# Nanobody edits against a bacterial ASCH domain

The site on this bacterial ASCH domain-containing protein poses a mixed chemical problem. Its loops and helices present nonpolar side chains, backbone groups and charges of both signs close together. A binder has to cover the nonpolar surface while replacing the hydrogen bonds that the polar groups would otherwise make with water.

Target sequence: MKKYPAISIVSPNGENIARGIKTIEVRSWKPTIDLNTDLVIVENEIFLRGLGQTDPNARAVAIVKIRNIREFTEDDIQAACASYWQEGYYSWELYDIRPLSTKPKVMAKRGIYEVSI

The starting binder is a nanobody (VHH): QVQLQESGGGLVQAGGSLRLSCAASGRTDSIFYMGWFRQAPGKEREFVAAIFSSNDSTNYADSVKGRFTISRDNAKNTVYLQMNSLKPEDTAVYYCAARALTSTGRNQLYWGQGTQVTVSS

Predicted complex (target, then binder):
Amino acid sequence: MKKYPAISIVSPNGENIARGIKTIEVRSWKPTIDLNTDLVIVENEIFLRGLGQTDPNARAVAIVKIRNIREFTEDDIQAACASYWQEGYYSWELYDIRPLSTKPKVMAKRGIYEVSI
Amino acid sequence: QVQLQESGGGLVQAGGSLRLSCAASGRTDSIFYMGWFRQAPGKEREFVAAIFSSNDSTNYADSVKGRFTISRDNAKNTVYLQMNSLKPEDTAVYYCAARALTSTGRNQLYWGQGTQVTVSS
Repeated sequence: MKKYPAISIVSPNGENIARGIKTIEVRSWKPTIDLNTDLVIVENEIFLRGLGQTDPNARAVAIVKIRNIREFTEDDIQAACASYWQEGYYSWELYDIRPLSTKPKVMAKRGIYEVSI
Repeated sequence: QVQLQESGGGLVQAGGSLRLSCAASGRTDSIFYMGWFRQAPGKEREFVAAIFSSNDSTNYADSVKGRFTISRDNAKNTVYLQMNSLKPEDTAVYYCAARALTSTGRNQLYWGQGTQVTVSS
């Protein structure tokens, strides 16, 4: 078992990362982890809106790294699997994408948290 | 710019095998992902398999796991899809996809023109 920082992404966008369809994650905030650090992508079924909300049935679907954090632009829509562009968001460029075939069960949480997998 | 050319499609009886190839040309040194998708008539294009440059990590759709194998030959910038135990529901146009960095460092998705696979009963 190894500890990793993790983020949660609502289905199907976690699998889209593991399948190479999505290579940009878009958030209104910048990650607090260092660039080029292993980050676990956790896919959950429900949008976690409230503080303390969790999803105990989520799955770790990939390990990635973040190459760069920059302003979200219209050119990012396809790679982000986004429906539209909106000012004020950041593109987290993902690389070194490693799908997890075992998809271990984890508890999904808001923000960046720790998982053991 | 990257161009992708699929080959190896055709007609095969159920239970048979085919091997698809996808050759990449152009600015191939920045490719970090190659994969296969398929589209049956009247359906959405669906993921089949992918290989990432990081440790040749692979991913497969559940419907093909154990039957299909993706591999690549880095010297030839070519990815292969070995399809075994083919079923009529595997009938589709198979598309090669690649992700590569543009000259400005942005991530771009490229598609081939597709190759038809038809599996008869």

All structures here are models, and every effect on binding is a prediction drawn from them, not a measurement. Residues are numbered sequentially along each chain, without an antibody numbering scheme. Each variant makes one edit to the current lead, meaning the best design so far, and is compared with it.

## 1. R99I

Binder Arg99, in CDR3, hydrogen-bonds to the backbone of target Gly20 and Ile21 and rests against Thr23. The predicted verdict on R99I is a large loss, and the starting design remains the lead. The variant has no reliable docked position. Isoleucine is shorter and has no side-chain donors, so it probably leaves those backbone groups without a partner.

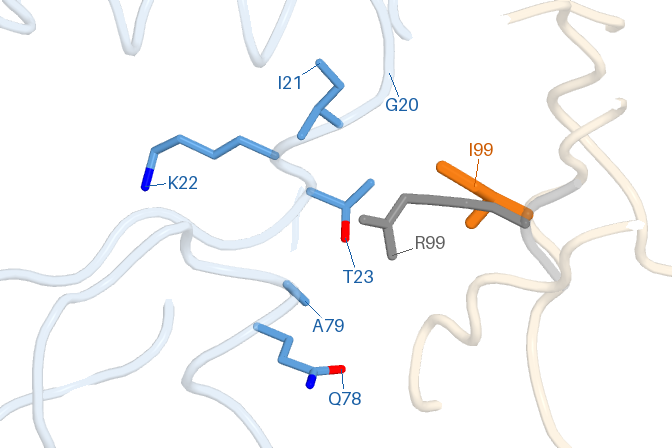
R99I beside target Gly20, Ile21 and Thr23, with the old side chain gray, the new one orange and the target's residues blue. Only one of the repeated predictions is pictured each time, with dashes for its possible hydrogen bonds; the text follows the consensus of the predictions, so the two can differ.

## 2. Y33K

In CDR1, binder Tyr33 lies against target Arg19 and Gly20 and hydrogen-bonds to the Arg19 backbone. Y33K leaves the nanobody a much weaker predicted binder and is dropped. The model cannot place it with confidence. Lysine can donate a hydrogen bond, but its flexible chain is probably a poor substitute for a flat ring that both covers the surface and positions a hydroxyl.

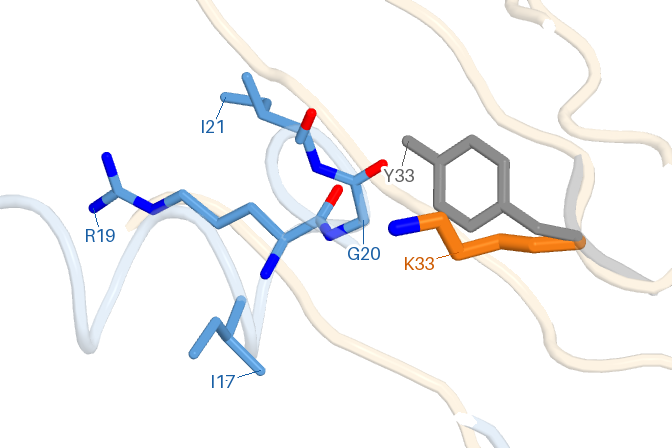
Y33K overlaid on the earlier design's pose, near target Arg19 and Gly20.

## 3. A50E

Binder Ala50, in CDR2, only grazes target Arg19. The complex bearing A50E is predicted to be far looser than with the current lead, which stays. No dependable binding mode emerges. Although glutamate could in principle pair with the arginine, there may be too little room here for a larger, charged group.

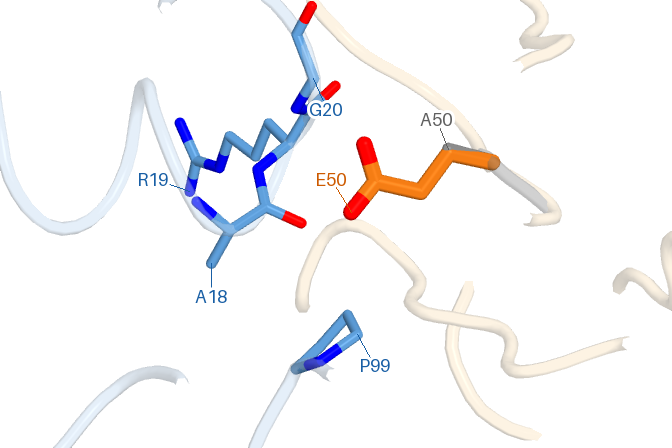
A50E overlaid on the earlier design's pose, near target Ala18, Arg19 and Gly20.

## 4. F52T

The ring of binder Phe52, in CDR2, sits against target Gly20, Ile97 and Pro99. After F52T, the binder is expected to hold the target far more loosely, so the edit is discarded. Its placement becomes uncertain. Threonine is probably too small to span this nonpolar patch, which joins separate stretches of the target chain.

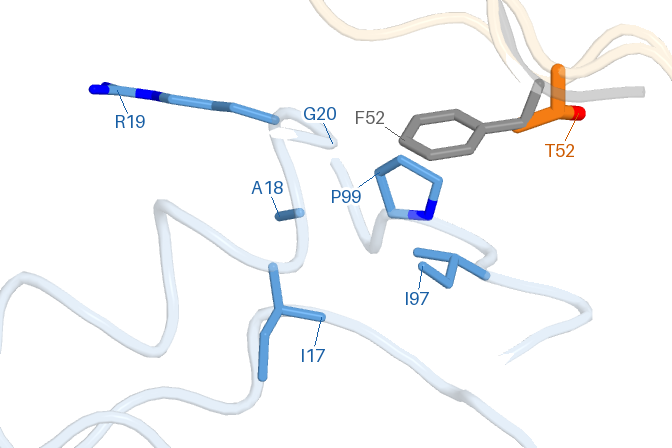
F52T overlaid on the earlier design's pose, near target Gly20, Ile97 and Pro99.

## 5. N59E

Binder Asn59, in CDR2, hydrogen-bonds to the backbone of target Ala18 and touches Pro99. For N59E the computed verdict is a large loss, and the lead is unchanged. The variant finds no convincing fit. Glutamate is longer than asparagine and, when charged, cannot donate to a backbone carbonyl, so both size and chemistry may count against it.

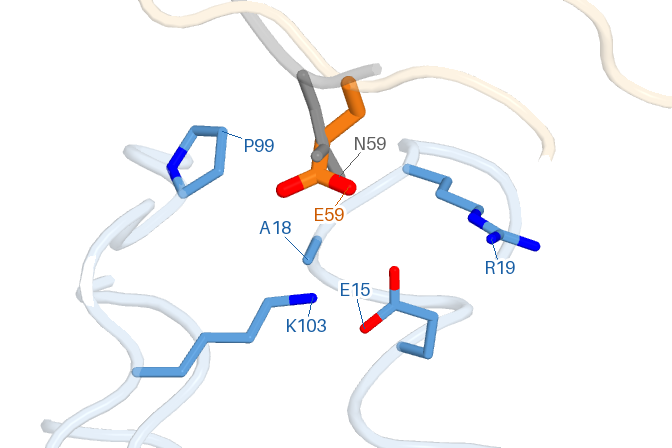
N59E near target Ala18, Arg19 and Pro99.

## 6. Q108I

Binder Gln108, in CDR3, makes no persistent contact with the target. Q108I leaves the nanobody a stronger predicted binder, and this variant becomes the current lead. Ile108 also stays clear of the target, so direct contacts do not explain the gain. A branched, nonpolar side chain may help settle the loop.

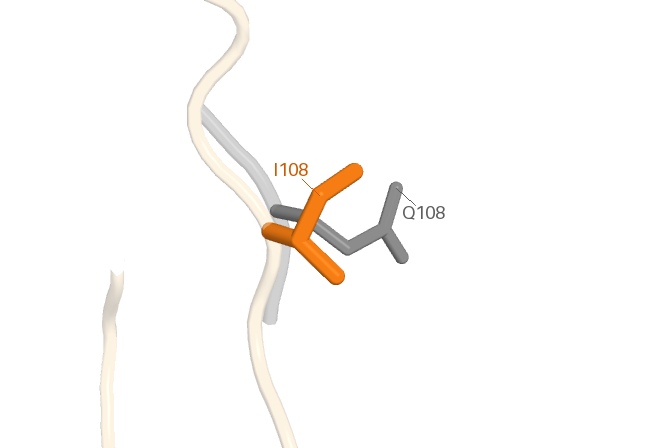
Q108I, with no target residue close enough to draw.

## 7. R106D

Binder Arg106, in CDR3, leans on target Asp75 in the current lead; in the starting design it paired with Asp76. With R106D, the modelled complex is far looser, and arginine is retained. No trustworthy orientation is found. Reversing the charge beside these target aspartates probably turns attraction into repulsion, and it also shortens the side chain's reach.

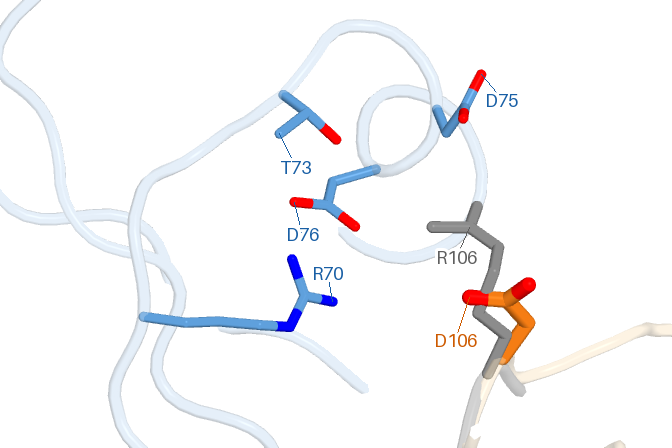
R106D near target Arg70, Thr73, Asp75 and Asp76.

## 8. T102D

Binder Thr102, also in CDR3, has no lasting target contact. After T102D, the binder is predicted to hold on about as tightly as the current lead, and the edit is not adopted. Asp102 likewise makes no steady contact. A salt bridge appears between binder Arg106 and target Asp75, but it brings no clear net benefit.

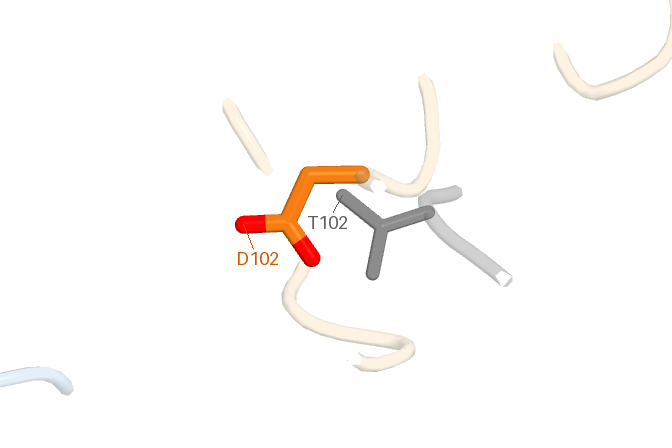
T102D, with no target residue near enough to show.

## 9. Y33E

Y33E puts an acid in place of binder Tyr33, which covers target Arg19 and Gly20 and bonds to the Arg19 backbone. The predicted verdict is a large loss, and tyrosine stays. The docking is again unreliable. Since lysine also fares badly here, the missing ring and hydroxyl are a likelier cause than the sign of the charge.

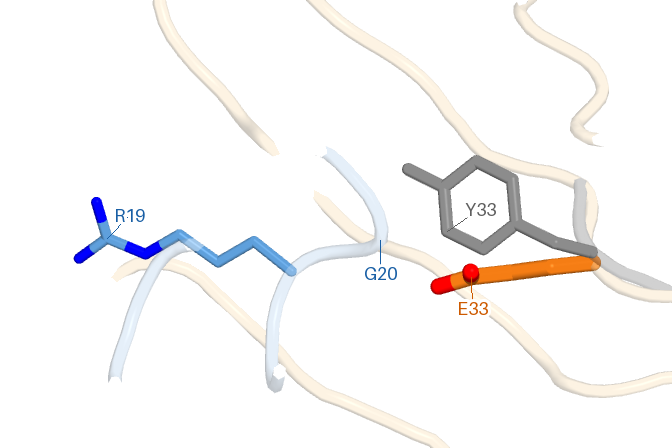
Y33E overlaid on the earlier design's pose, beside target Arg19 and Gly20.

## 10. S57E

Binder Ser57, in CDR2, rests against target Arg98. S57E leaves the nanobody a much weaker binder in the prediction and is rejected. With no well-defined complex, there is no evidence of the salt bridge that the charges suggest. Glutamate may be too bulky for a close contact that serine makes comfortably.

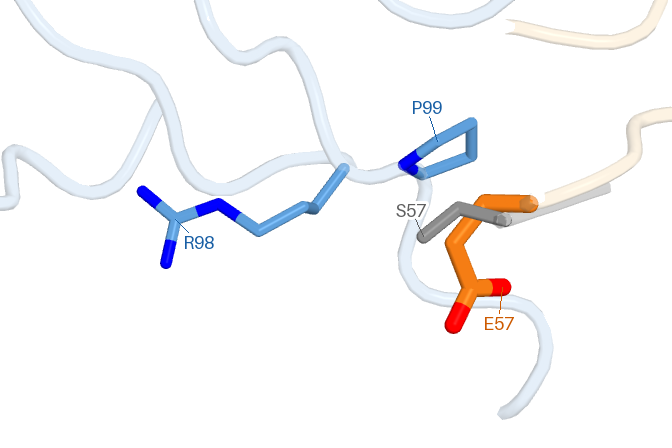
S57E beside target Arg98 and Pro99.

## 11. Y33R

Y33R replaces binder Tyr33, the partner of target Arg19 and Gly20, with a side chain that ends in a flat group of hydrogen-bond donors. The resulting complex is expected to be far looser than with the current lead, which stands. The binder's position is unresolved. Three charged replacements now behave alike, suggesting that this spot needs tyrosine's rigid, neutral shape.

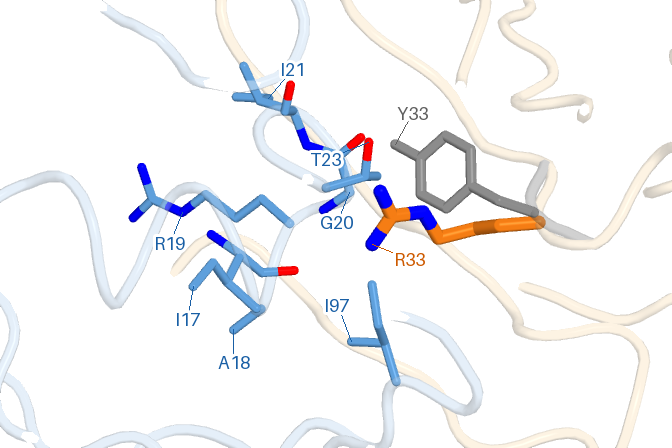
Y33R overlaid on the earlier design's pose, near target Arg19, Gly20 and Ile21.

## 12. F52I

In the current lead, binder Phe52 touches target Ala18 as well as Gly20, Ile97 and Pro99. After F52I, the predicted hold on the target is far looser, and phenylalanine is kept. No credible arrangement results. Isoleucine preserves the nonpolar character, so the patch apparently also needs the breadth and flatness of a ring.

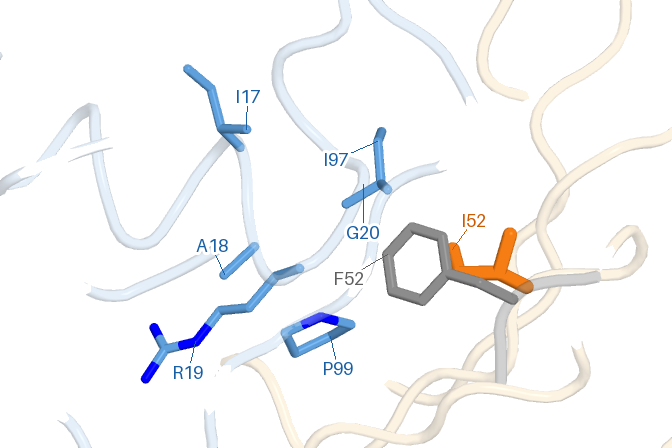
F52I near target Ala18, Gly20, Ile97 and Pro99.

## 13. D56G

Binder Asp56, in CDR2, has no regular contact with the target. The computed verdict on D56G is a large gain, and it joins Q108I in the current lead. Gly56 makes no steady contact either, but its neighbors rearrange. Binder Asn55 now hydrogen-bonds to target Asp96 and the Ile97 backbone, while binder Ser54 releases Asp96 and Phe52 loses its contact with target Ala18. Binder Arg106 also forms a salt bridge with target Asp75.

Glycine permits backbone angles that other residues resist, which may let the turn bring Asn55 into place. Removing a negative charge from the loop facing target Asp96 could also help.

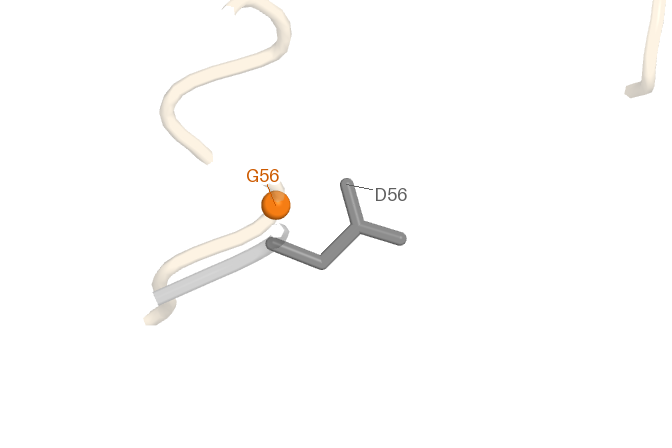
D56G, with no target residue within drawing range.

## 14. T104S

Binder Thr104, in CDR3, does not consistently touch the target. T104S leaves the nanobody an equally good predicted binder, and the lead keeps threonine. Ser104 makes no steady contact either, so the lost methyl group probably does little for the interface.

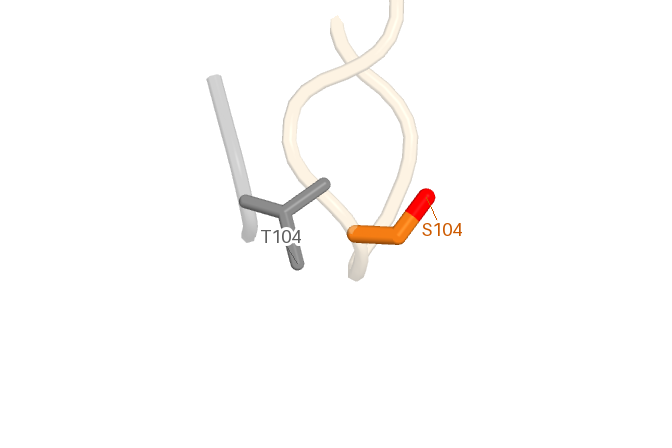
T104S, with no target residue close enough to appear.

## 15. F52T

F52T is now made in the lead carrying D56G, where binder Phe52 lies on target Gly20, Ile97 and Pro99. The complex is predicted to be far looser, and the edit is set aside. Once more the binder cannot be placed reliably. The rearranged CDR2 apparently depends on the aromatic ring just as the original loop does.

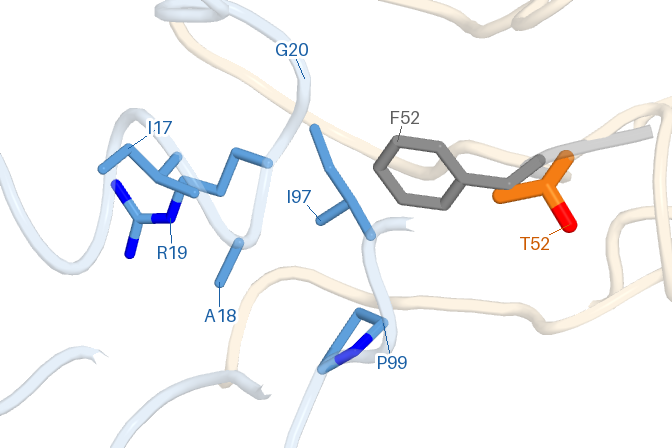
F52T overlaid on the earlier design's pose, beside target Gly20, Ile97 and Pro99.

## 16. N59M

Binder Asn59 still bonds to the target's Ala18 backbone and touches Pro99. After N59M, the binder is computed to hold on far more loosely, so the lead is unchanged. The model offers no secure placement. Methionine might suit the proline, but like glutamate it is longer than asparagine and lacks a side-chain donor, which may explain both results.

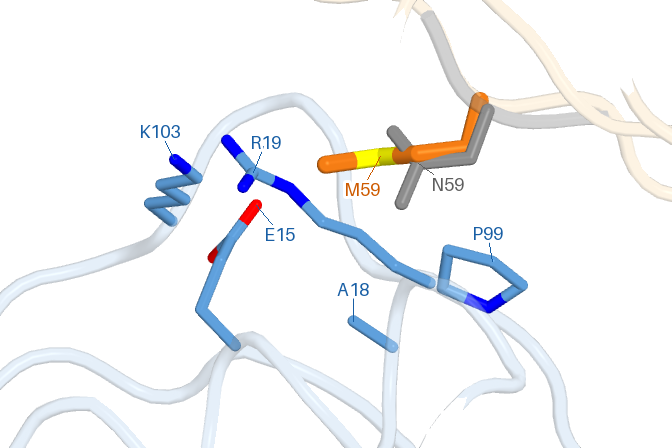
N59M near target Ala18, Arg19 and Pro99.

## 17. L109N

Binder Leu109, in CDR3, lies against target Gln78. The predicted verdict on L109N is a large loss, and leucine stays. The bound geometry becomes doubtful. Asparagine is similar in shape but polar, so it may give up nonpolar packing against the glutamine, or within the binder's own loop.

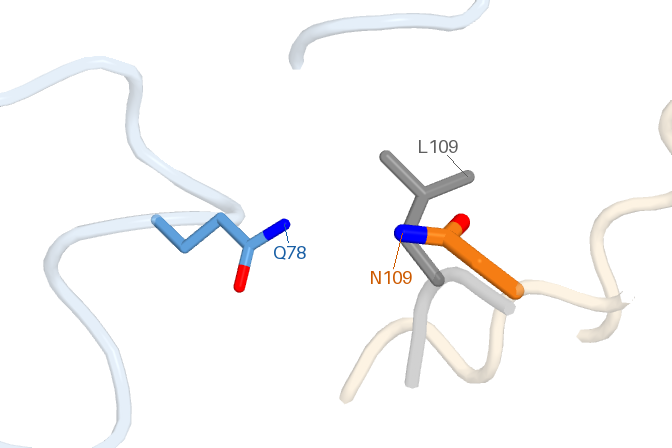
L109N beside target Gln78.

## 18. N107D

Binder Asn107, in CDR3, hydrogen-bonds to target Thr23. N107D leaves the nanobody a stronger predicted binder and is carried into the lead. Asp107 keeps the bond, and binder Arg99 now also hydrogen-bonds to Thr23. The carboxylate is probably a better acceptor for the threonine hydroxyl, and its charge may help orient Arg99.

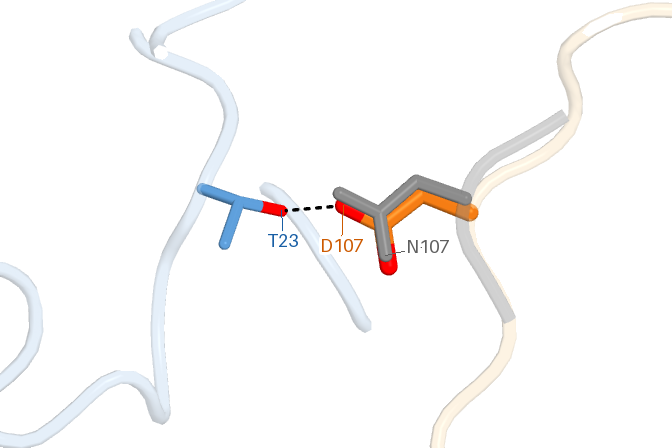
N107D beside target Thr23.

## 19. N59S

N59S shortens binder Asn59, which bonds to the backbone of target Ala18 and touches Pro99. The modelled complex is likely no different in strength from that of the current lead, and the edit is not taken up. Ser59 preserves both contacts. Together with the glutamate and methionine results, this suggests that the position needs a compact hydrogen-bond donor.

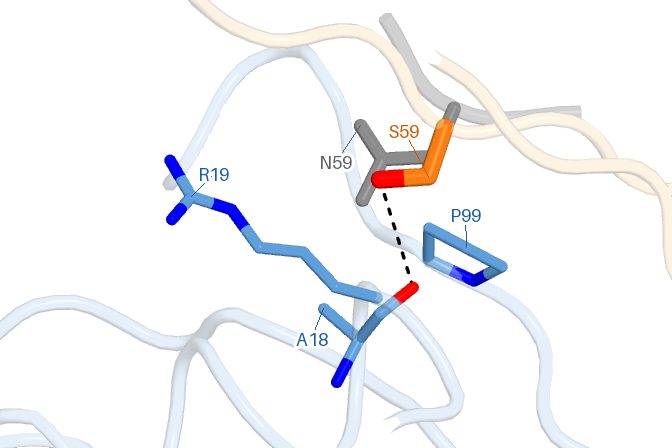
N59S near target Ala18, Arg19 and Pro99.

## The best design and what the target favors

The best design carries Q108I, D56G and N107D. It is predicted to bind far better than the starting nanobody, and its interface is modelled with confidence.

Final sequence: QVQLQESGGGLVQAGGSLRLSCAASGRTDSIFYMGWFRQAPGKEREFVAAIFSSNGSTNYADSVKGRFTISRDNAKNTVYLQMNSLKPEDTAVYYCAARALTSTGRDILYWGQGTQVTVSS

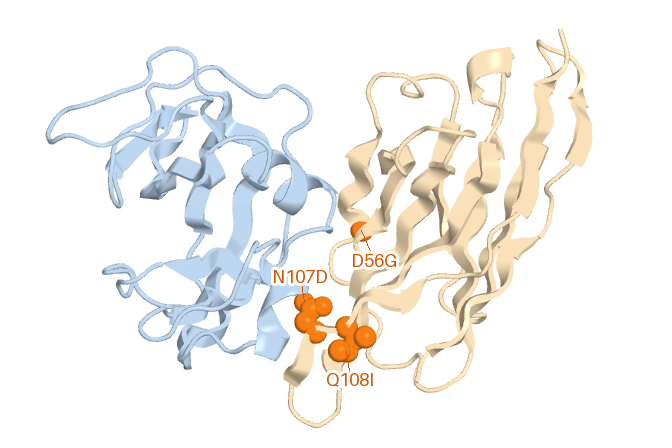
The whole final complex, with the target pale blue, the binder pale orange and the side chains that differ from the start as orange spheres.

The predictions favor a binder that covers the target's Ala18 to Thr23 stretch with aromatic rings and hydrogen-bond donors. Binder Tyr33 lies over target Arg19 and Gly20, and binder Phe52 spans Gly20, Ile97 and Pro99. The target's backbone is met by binder Arg99 at Ile21 and by a small donor, asparagine or serine, at binder position 59 opposite Ala18. Framework Phe37 and Phe47 add packing on target Ile21 and Arg19, though neither is varied here.

Around this core, the models favor binder Asp107 facing target Thr23, a positive Arg106 facing target Asp75, and a nonpolar Leu109 against target Gln78. Binder Gly56 and Ile108 appear to help indirectly, the glycine probably by letting binder Asn55 reach target Asp96 and Ile97. Binder positions 102 and 104 tolerate the edits tried.

The predictions argue against losing the rings at binder positions 33 and 52, replacing the arginines at 99 and 106, putting a longer side chain at 59, or making 109 polar. They also disfavor glutamate at 50 or 57, where a nearby target arginine is not enough to make an acid welcome.